The starting design is a 64-residue helical minibinder, modelled against a DUF3263 domain-containing protein from Serinicoccus.

Target: MGAASHVQQVEPPAGLSARDQEILDFENRHWTYAGSKEQGIKDLFDLSSTRYYQLLNQLIDNEAALAYKPLLIKRLRRDRSRRQRARSMRRLGMQS

Starting design: MNEEVILAYLQMAEALKKGDREGAKNVYAEIEDDLIDAEAMGLSEEEIELLEKMFEIIEEFLSQ

The predicted pose of the binder on its target:
């Protein structure tokens, strides 16, 4: 954002760092080659995959992230909830 | 060790043995989901490290 960079048109909402915004932008891309995503995470963020996904999970529950990328966050929340319910149902034997 | 992590590992091994690139991509996506859910699943640091290693293995396989 600001005079130093003309590509930052949207100021992130309070509670969403520039790095958080970059993570959400990266996750929102269509990855046609899944293997290259891990290399991109290392190259762009200097993060292990573990740390990247840990941060992403925190962002899923972040209201500023929802304001910034509502379609992405709603999808990620829905997917996570679906997985959690499926695991719970398996443990309870309701799907066997 | 968590049974879902074990299953993901076995699925990876089978895909790599068969040269099944689509299968490897599917396991990659499963690992992403497991890492997102790691806290909720109660995964140990050892299990998480294995998942990260599996990313590296799959990335190498798919980069060829």

Nothing here has been tested at the bench: all structures and effects on binding are computed predictions.

The binder's second helix supplies much of the interface. Its L35 and I36 rest against target Y53, with I36 also reaching target L56 and N57. Binder E32 hydrogen-bonds to the same tyrosine and forms a salt bridge with target K37. Binder E4, D33 and D37 meet a row of target arginines, R83, R87 and R90, while the third helix lies along target S49, T50 and the loop around Y33.

## Variant 1: E32Y+E56F

The predicted effect of E32Y+E56F is strongly negative. The variant cannot be placed reliably on the target, so its contacts are unknown. Binder E56 only grazed target E38, whereas E32 engaged target K37 and Y53. Losing E32 is the likelier cause, though the pair does not isolate it.

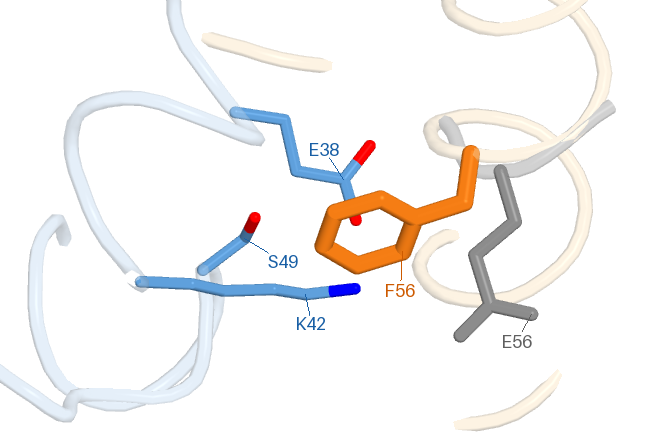
E56F, overlaid on the earlier pose near target E38, K42 and S49, with the old side chain gray, the new one orange and target residues blue. The close-ups each come from a single predicted structure, whose polar contacts are dashed; the text counts only contacts that most of the models share.

## Variant 2: I36G

I36G is predicted to weaken binding greatly. Isoleucine fits against target Y53, L56 and N57, while glycine offers only a backbone hydrogen bond to N57. The substitution probably hollows out the interface and may loosen the helix as well.

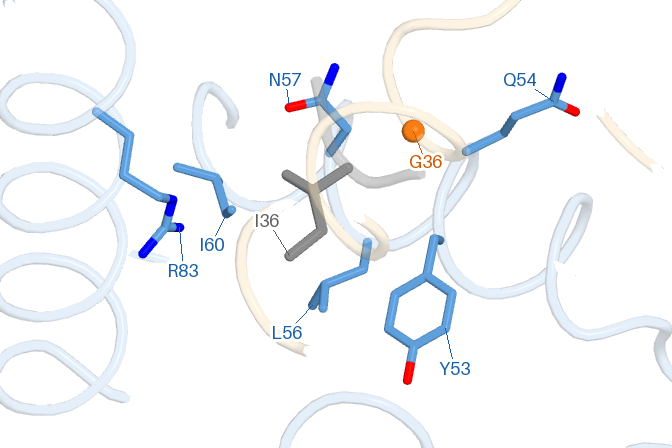
I36G beside target Y53, L56, N57 and I60.

## Variant 3: F55I+E59Q

F55I+E59Q underperforms the starting design in silico. In the third helix, residue 55 trades target S49 and Y53 for E38. Residue 59 sheds its charge beside target E38 but loses touch with G35. Removing a likely repulsion is not enough here, and either substitution could be responsible.

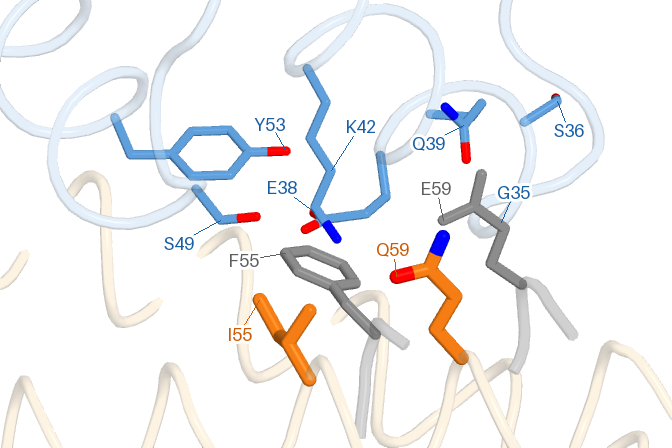
F55I+E59Q with target G35, E38, S49 and Y53.

## Variant 4: A40E

A40E is expected to be a much stronger binder and becomes the current lead. The alanine in the second helix hardly reached target Q84. Glutamate lies against it and forms a salt bridge with target R87, which now also pairs with binder E4. In this pose, a longer, acidic side chain seems to complement the basic surface.

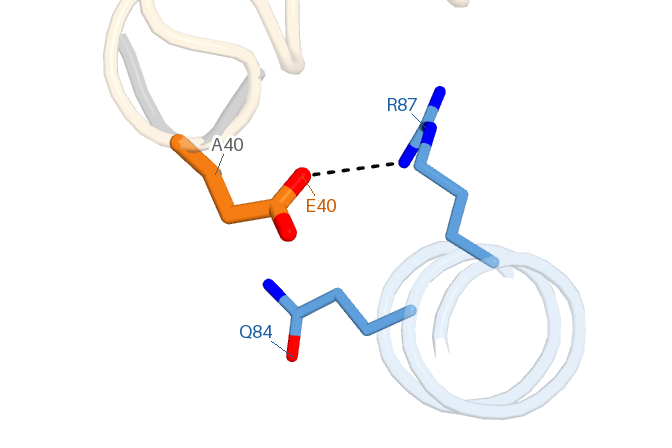
A40E beside target Q84 and R87.

## Variant 5: E3D+I48V

For E3D+I48V, the predicted effect is negative. Both side chains get shorter. Binder residue 3 loses a faint contact with target M94, V48 still meets target T50, and binder E4 loses its salt bridge to target R87. Reduced reach may matter, but the cost cannot be assigned to either position.

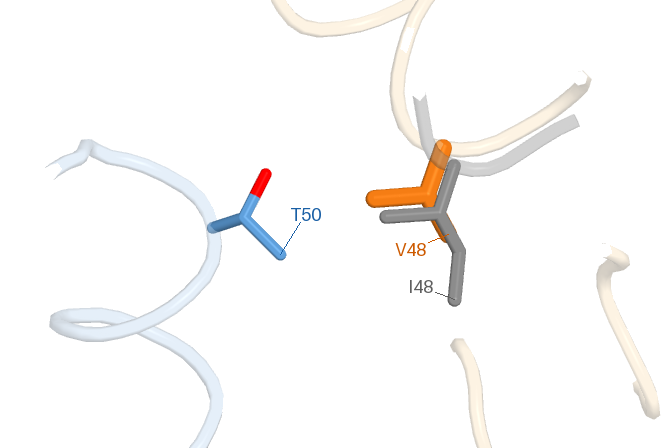
I48V next to target T50.

## Variant 6: E40V

E40V underperforms the current lead by a wide margin in silico. Valine cannot keep the salt bridge to target R87 and only skims Q84, much as alanine did. Its branched shape is also less suited to a helix, which may add to the loss.

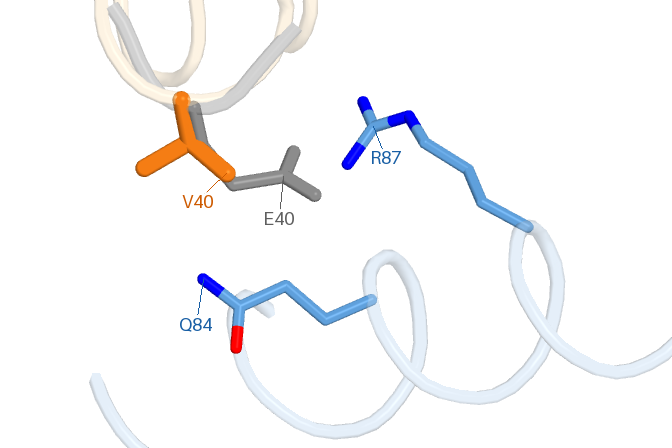
E40V beside target Q84 and R87.

## Variant 7: E4N

E4N leaves predicted binding about the same and is not kept. In the first helix, glutamate formed salt bridges with target R87 and R90, which asparagine scarcely reaches. These pairs apparently add little, as is common for salt bridges exposed to water.

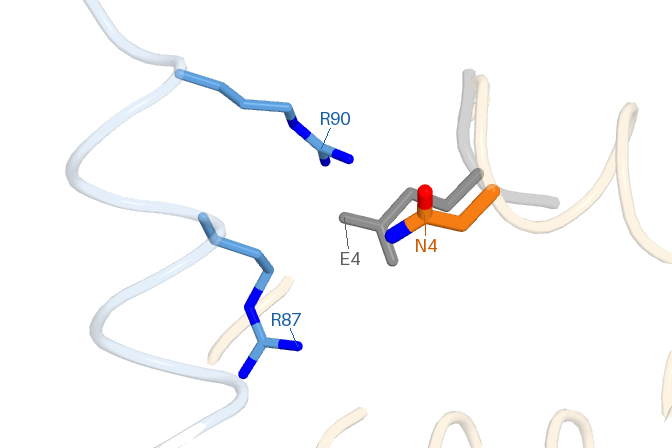
E4N near target R87 and R90.

## Variant 8: F55L

F55L is predicted to strengthen binding and joins A40E in the current lead. Phenylalanine lay against target S49 and Y53, whereas leucine just brushes Y53. The binder shifts, and target R83 exchanges its salt bridges with binder D33 and D37 for ones with E30 and D34. Since local contact shrinks, the gain may come from the new seating.

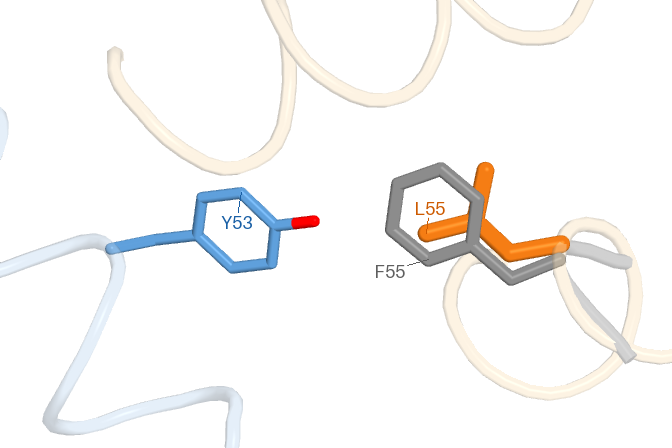
F55L near target Y53, with the old binder overlaid on the new pose.

## Variant 9: E32Q+L35F

E32Q+L35F is expected to be a far weaker binder. Glutamine keeps the hydrogen bond to target Y53 and adds one to E38, but gives up the salt bridge to K37. Binder F35 reaches target S49 as well as Y53, and the pose moves. The lost charge, the added bulk or both could be at fault.

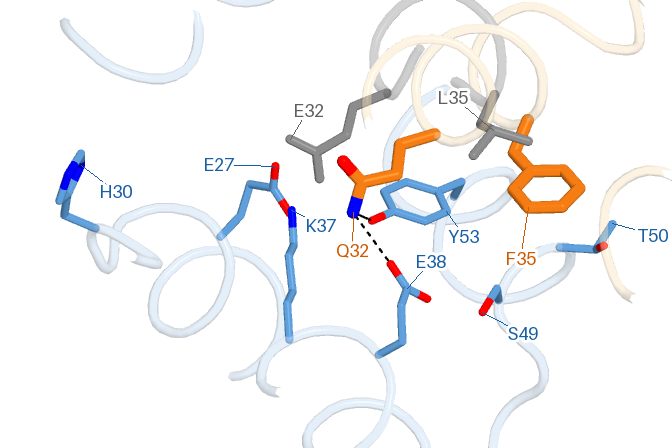
E32Q+L35F among target K37, E38, S49 and Y53.

## Variant 10: E59I

E59I has a negative predicted effect. In the current lead, binder E59 touches target S36 and hydrogen-bonds to the backbone of K37. Isoleucine instead meets target G35 and E38 in a shifted pose. Its side chain cannot accept a hydrogen bond, which plausibly explains the decline.

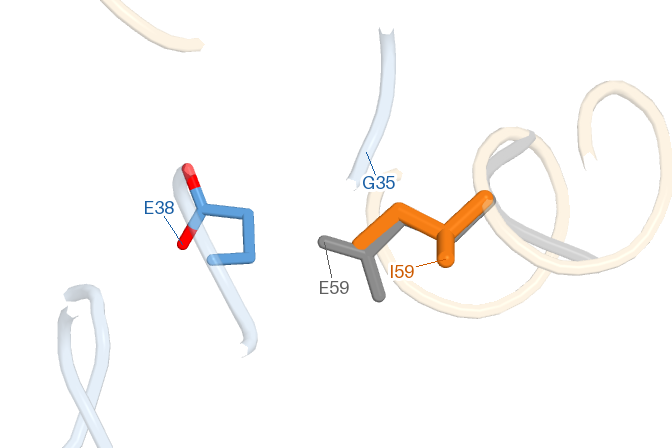
E59I near target G35 and E38, with the old binder overlaid on the new pose.

## Variant 11: D33F+L35F

D33F+L35F is predicted to weaken binding sharply. Binder F33 removes a like-charge pairing with target D79 and spreads over D79, R80 and R83, while F35 covers target S49, T50 and Y53. However, binder I36 loses target L56, and binder D34 loses its salt bridge to target R87. The rings may gain their contacts at the expense of more useful ones.

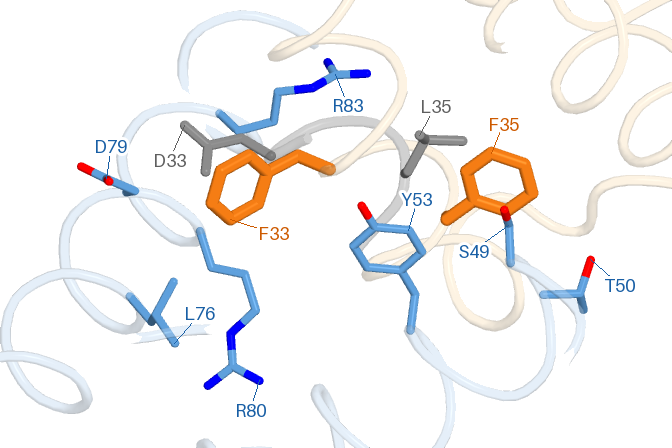
D33F+L35F with target S49, T50, Y53, D79, R80 and R83.

## Variant 12: L35F+I36L

In silico, L35F+I36L underperforms badly. Binder F35 again spans target S49, T50 and Y53. Leucine at 36 keeps target Y53, L56 and N57 but misses I60, and the binder shifts. Every variant containing L35F fares poorly, suggesting that the ring is too large, although it is never tested alone.

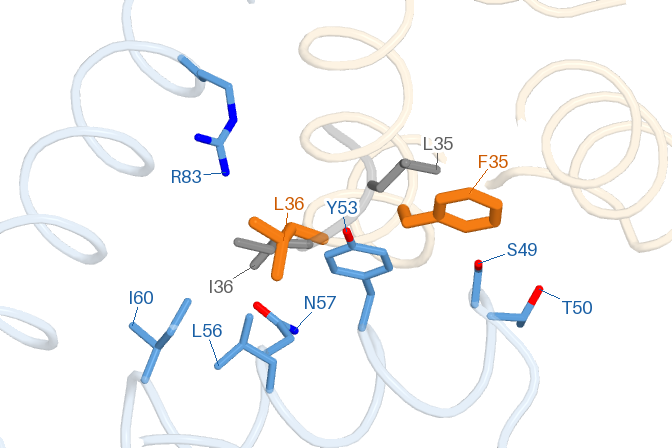
L35F+I36L against target S49, T50, Y53, L56, N57 and I60.

## Variant 13: N2D

The predicted effect of N2D is large and negative. Neither residue at this binder loop position makes lasting contact with the target. Elsewhere, target R83 switches its salt bridges from binder E30 and D34 to D33, but the contacts do not clearly explain so large a drop.

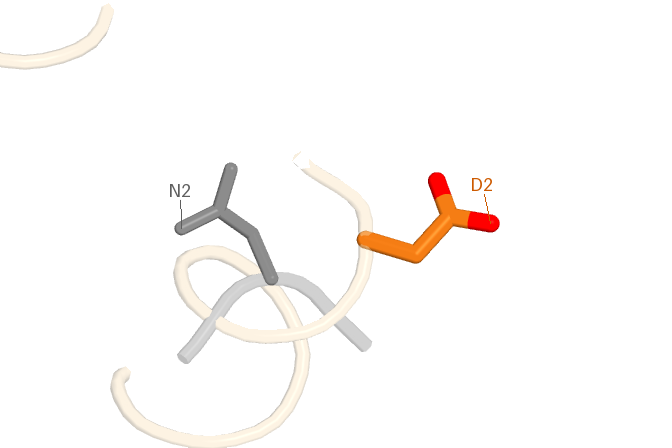
N2D, with no target residue near enough to draw.

## Variant 14: E3M+E40S

E3M+E40S outperforms the current lead in silico and replaces it. Binder E3 only grazed target R91, while methionine settles against R90, whose long side chain offers some nonpolar surface. Binder E40 had already lost its salt bridge in the current pose, so serine, with no lasting contact, probably sacrifices little. Binder D37 also gains packing against target R87. Neither substitution can be credited alone.

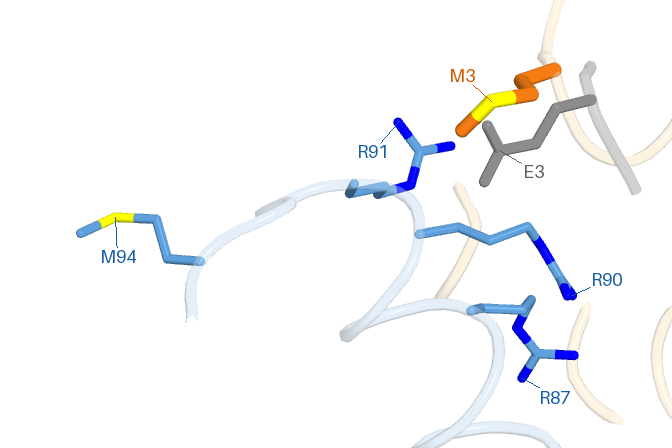
E3M near target R87, R90, R91 and M94.

## Variant 15: Y28I

Y28I is expected to be a much weaker binder. The second-helix tyrosine makes only glancing contact with target K37, and isoleucine holds none. Yet the pose changes, parting binder L7 from target R90 and binder E4 from target R83. The tyrosine may support the binder's shape or orientation indirectly.

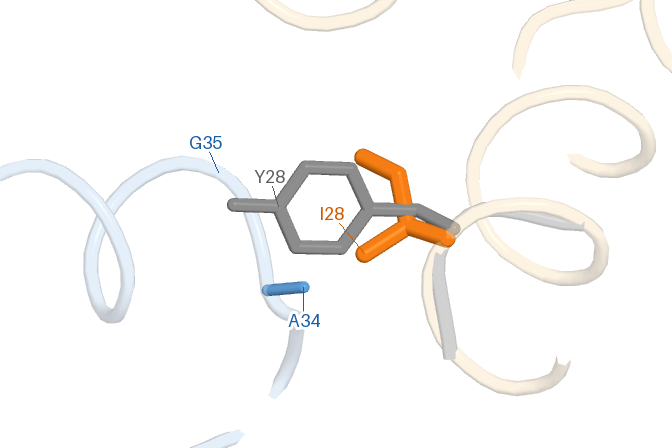
Y28I near target A34 and G35, with the old binder overlaid on the new pose.

## Variant 16: D34M+I36K

D34M+I36K is predicted to weaken binding severely. Methionine forfeits the aspartate's salt bridges to target R83 and R87. Lysine touches target Y53 and L56 but loses N57 and I60, and brings a positive charge near R83. Both changes look ill-suited to a nonpolar patch bordered by arginines.

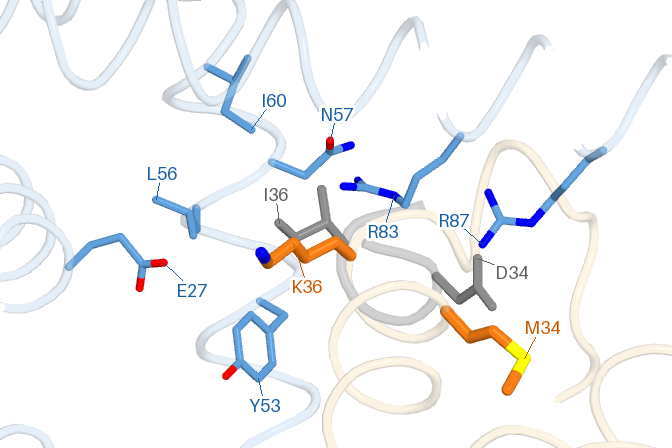
D34M+I36K among target Y53, L56, N57, I60, R83 and R87.

## Variant 17: K25T

K25T is roughly neutral in silico, so the current lead stands. The second-helix lysine rests on target Y33, and threonine lets that contact go, suggesting that it is dispensable.

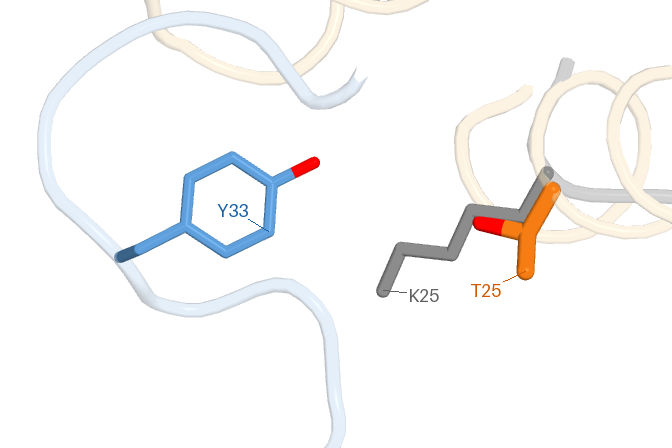
K25T beside target Y33.

## What the predictions favor

The best design overall is variant 14, which differs from the start by E3M+A40S+F55L and is expected to be a much stronger binder.

Final design: MNMEVILAYLQMAEALKKGDREGAKNVYAEIEDDLIDAESMGLSEEEIELLEKMLEIIEEFLSQ

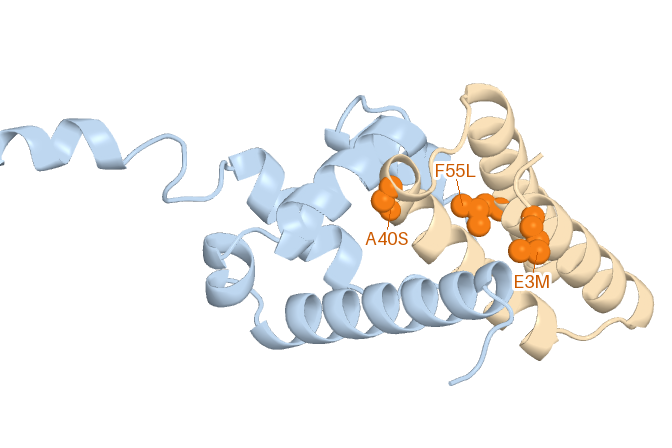
The final complex, with the target pale blue, the binder pale orange and side chains that differ from the start as orange spheres.

The predictions favor an interface centred on the binder's second helix, with aliphatic side chains in the middle: leucine at 35 against target Y53, and isoleucine at 36 against target L56, N57 and I60. Acidic residues flank this core. Binder E32 pairs with target K37, while binder E30, D34 and D37 engage target R83 and R87. Much of this rests on contacts and paired substitutions, so individual contributions remain uncertain.

Around the core, the models prefer tyrosine at binder position 28, leucine over phenylalanine at 55, and glutamate at 59 to meet the target backbone. Methionine at 3 and serine at 40 are favored together, while glutamate at 40 helps in a pose where it reaches target R87. The side chains of binder E4 and K25 appear to matter less.

The predictions argue against glycine at binder position 36, valine at 40 and, for unclear reasons, aspartate at 2. Less directly, they discourage aromatic bulk at 33 and 35, positive charge at 36, and loss of the acids at 32 and 34. Added contacts are worth judging by what happens to the rest of the interface, because a small substitution can reseat the whole binder.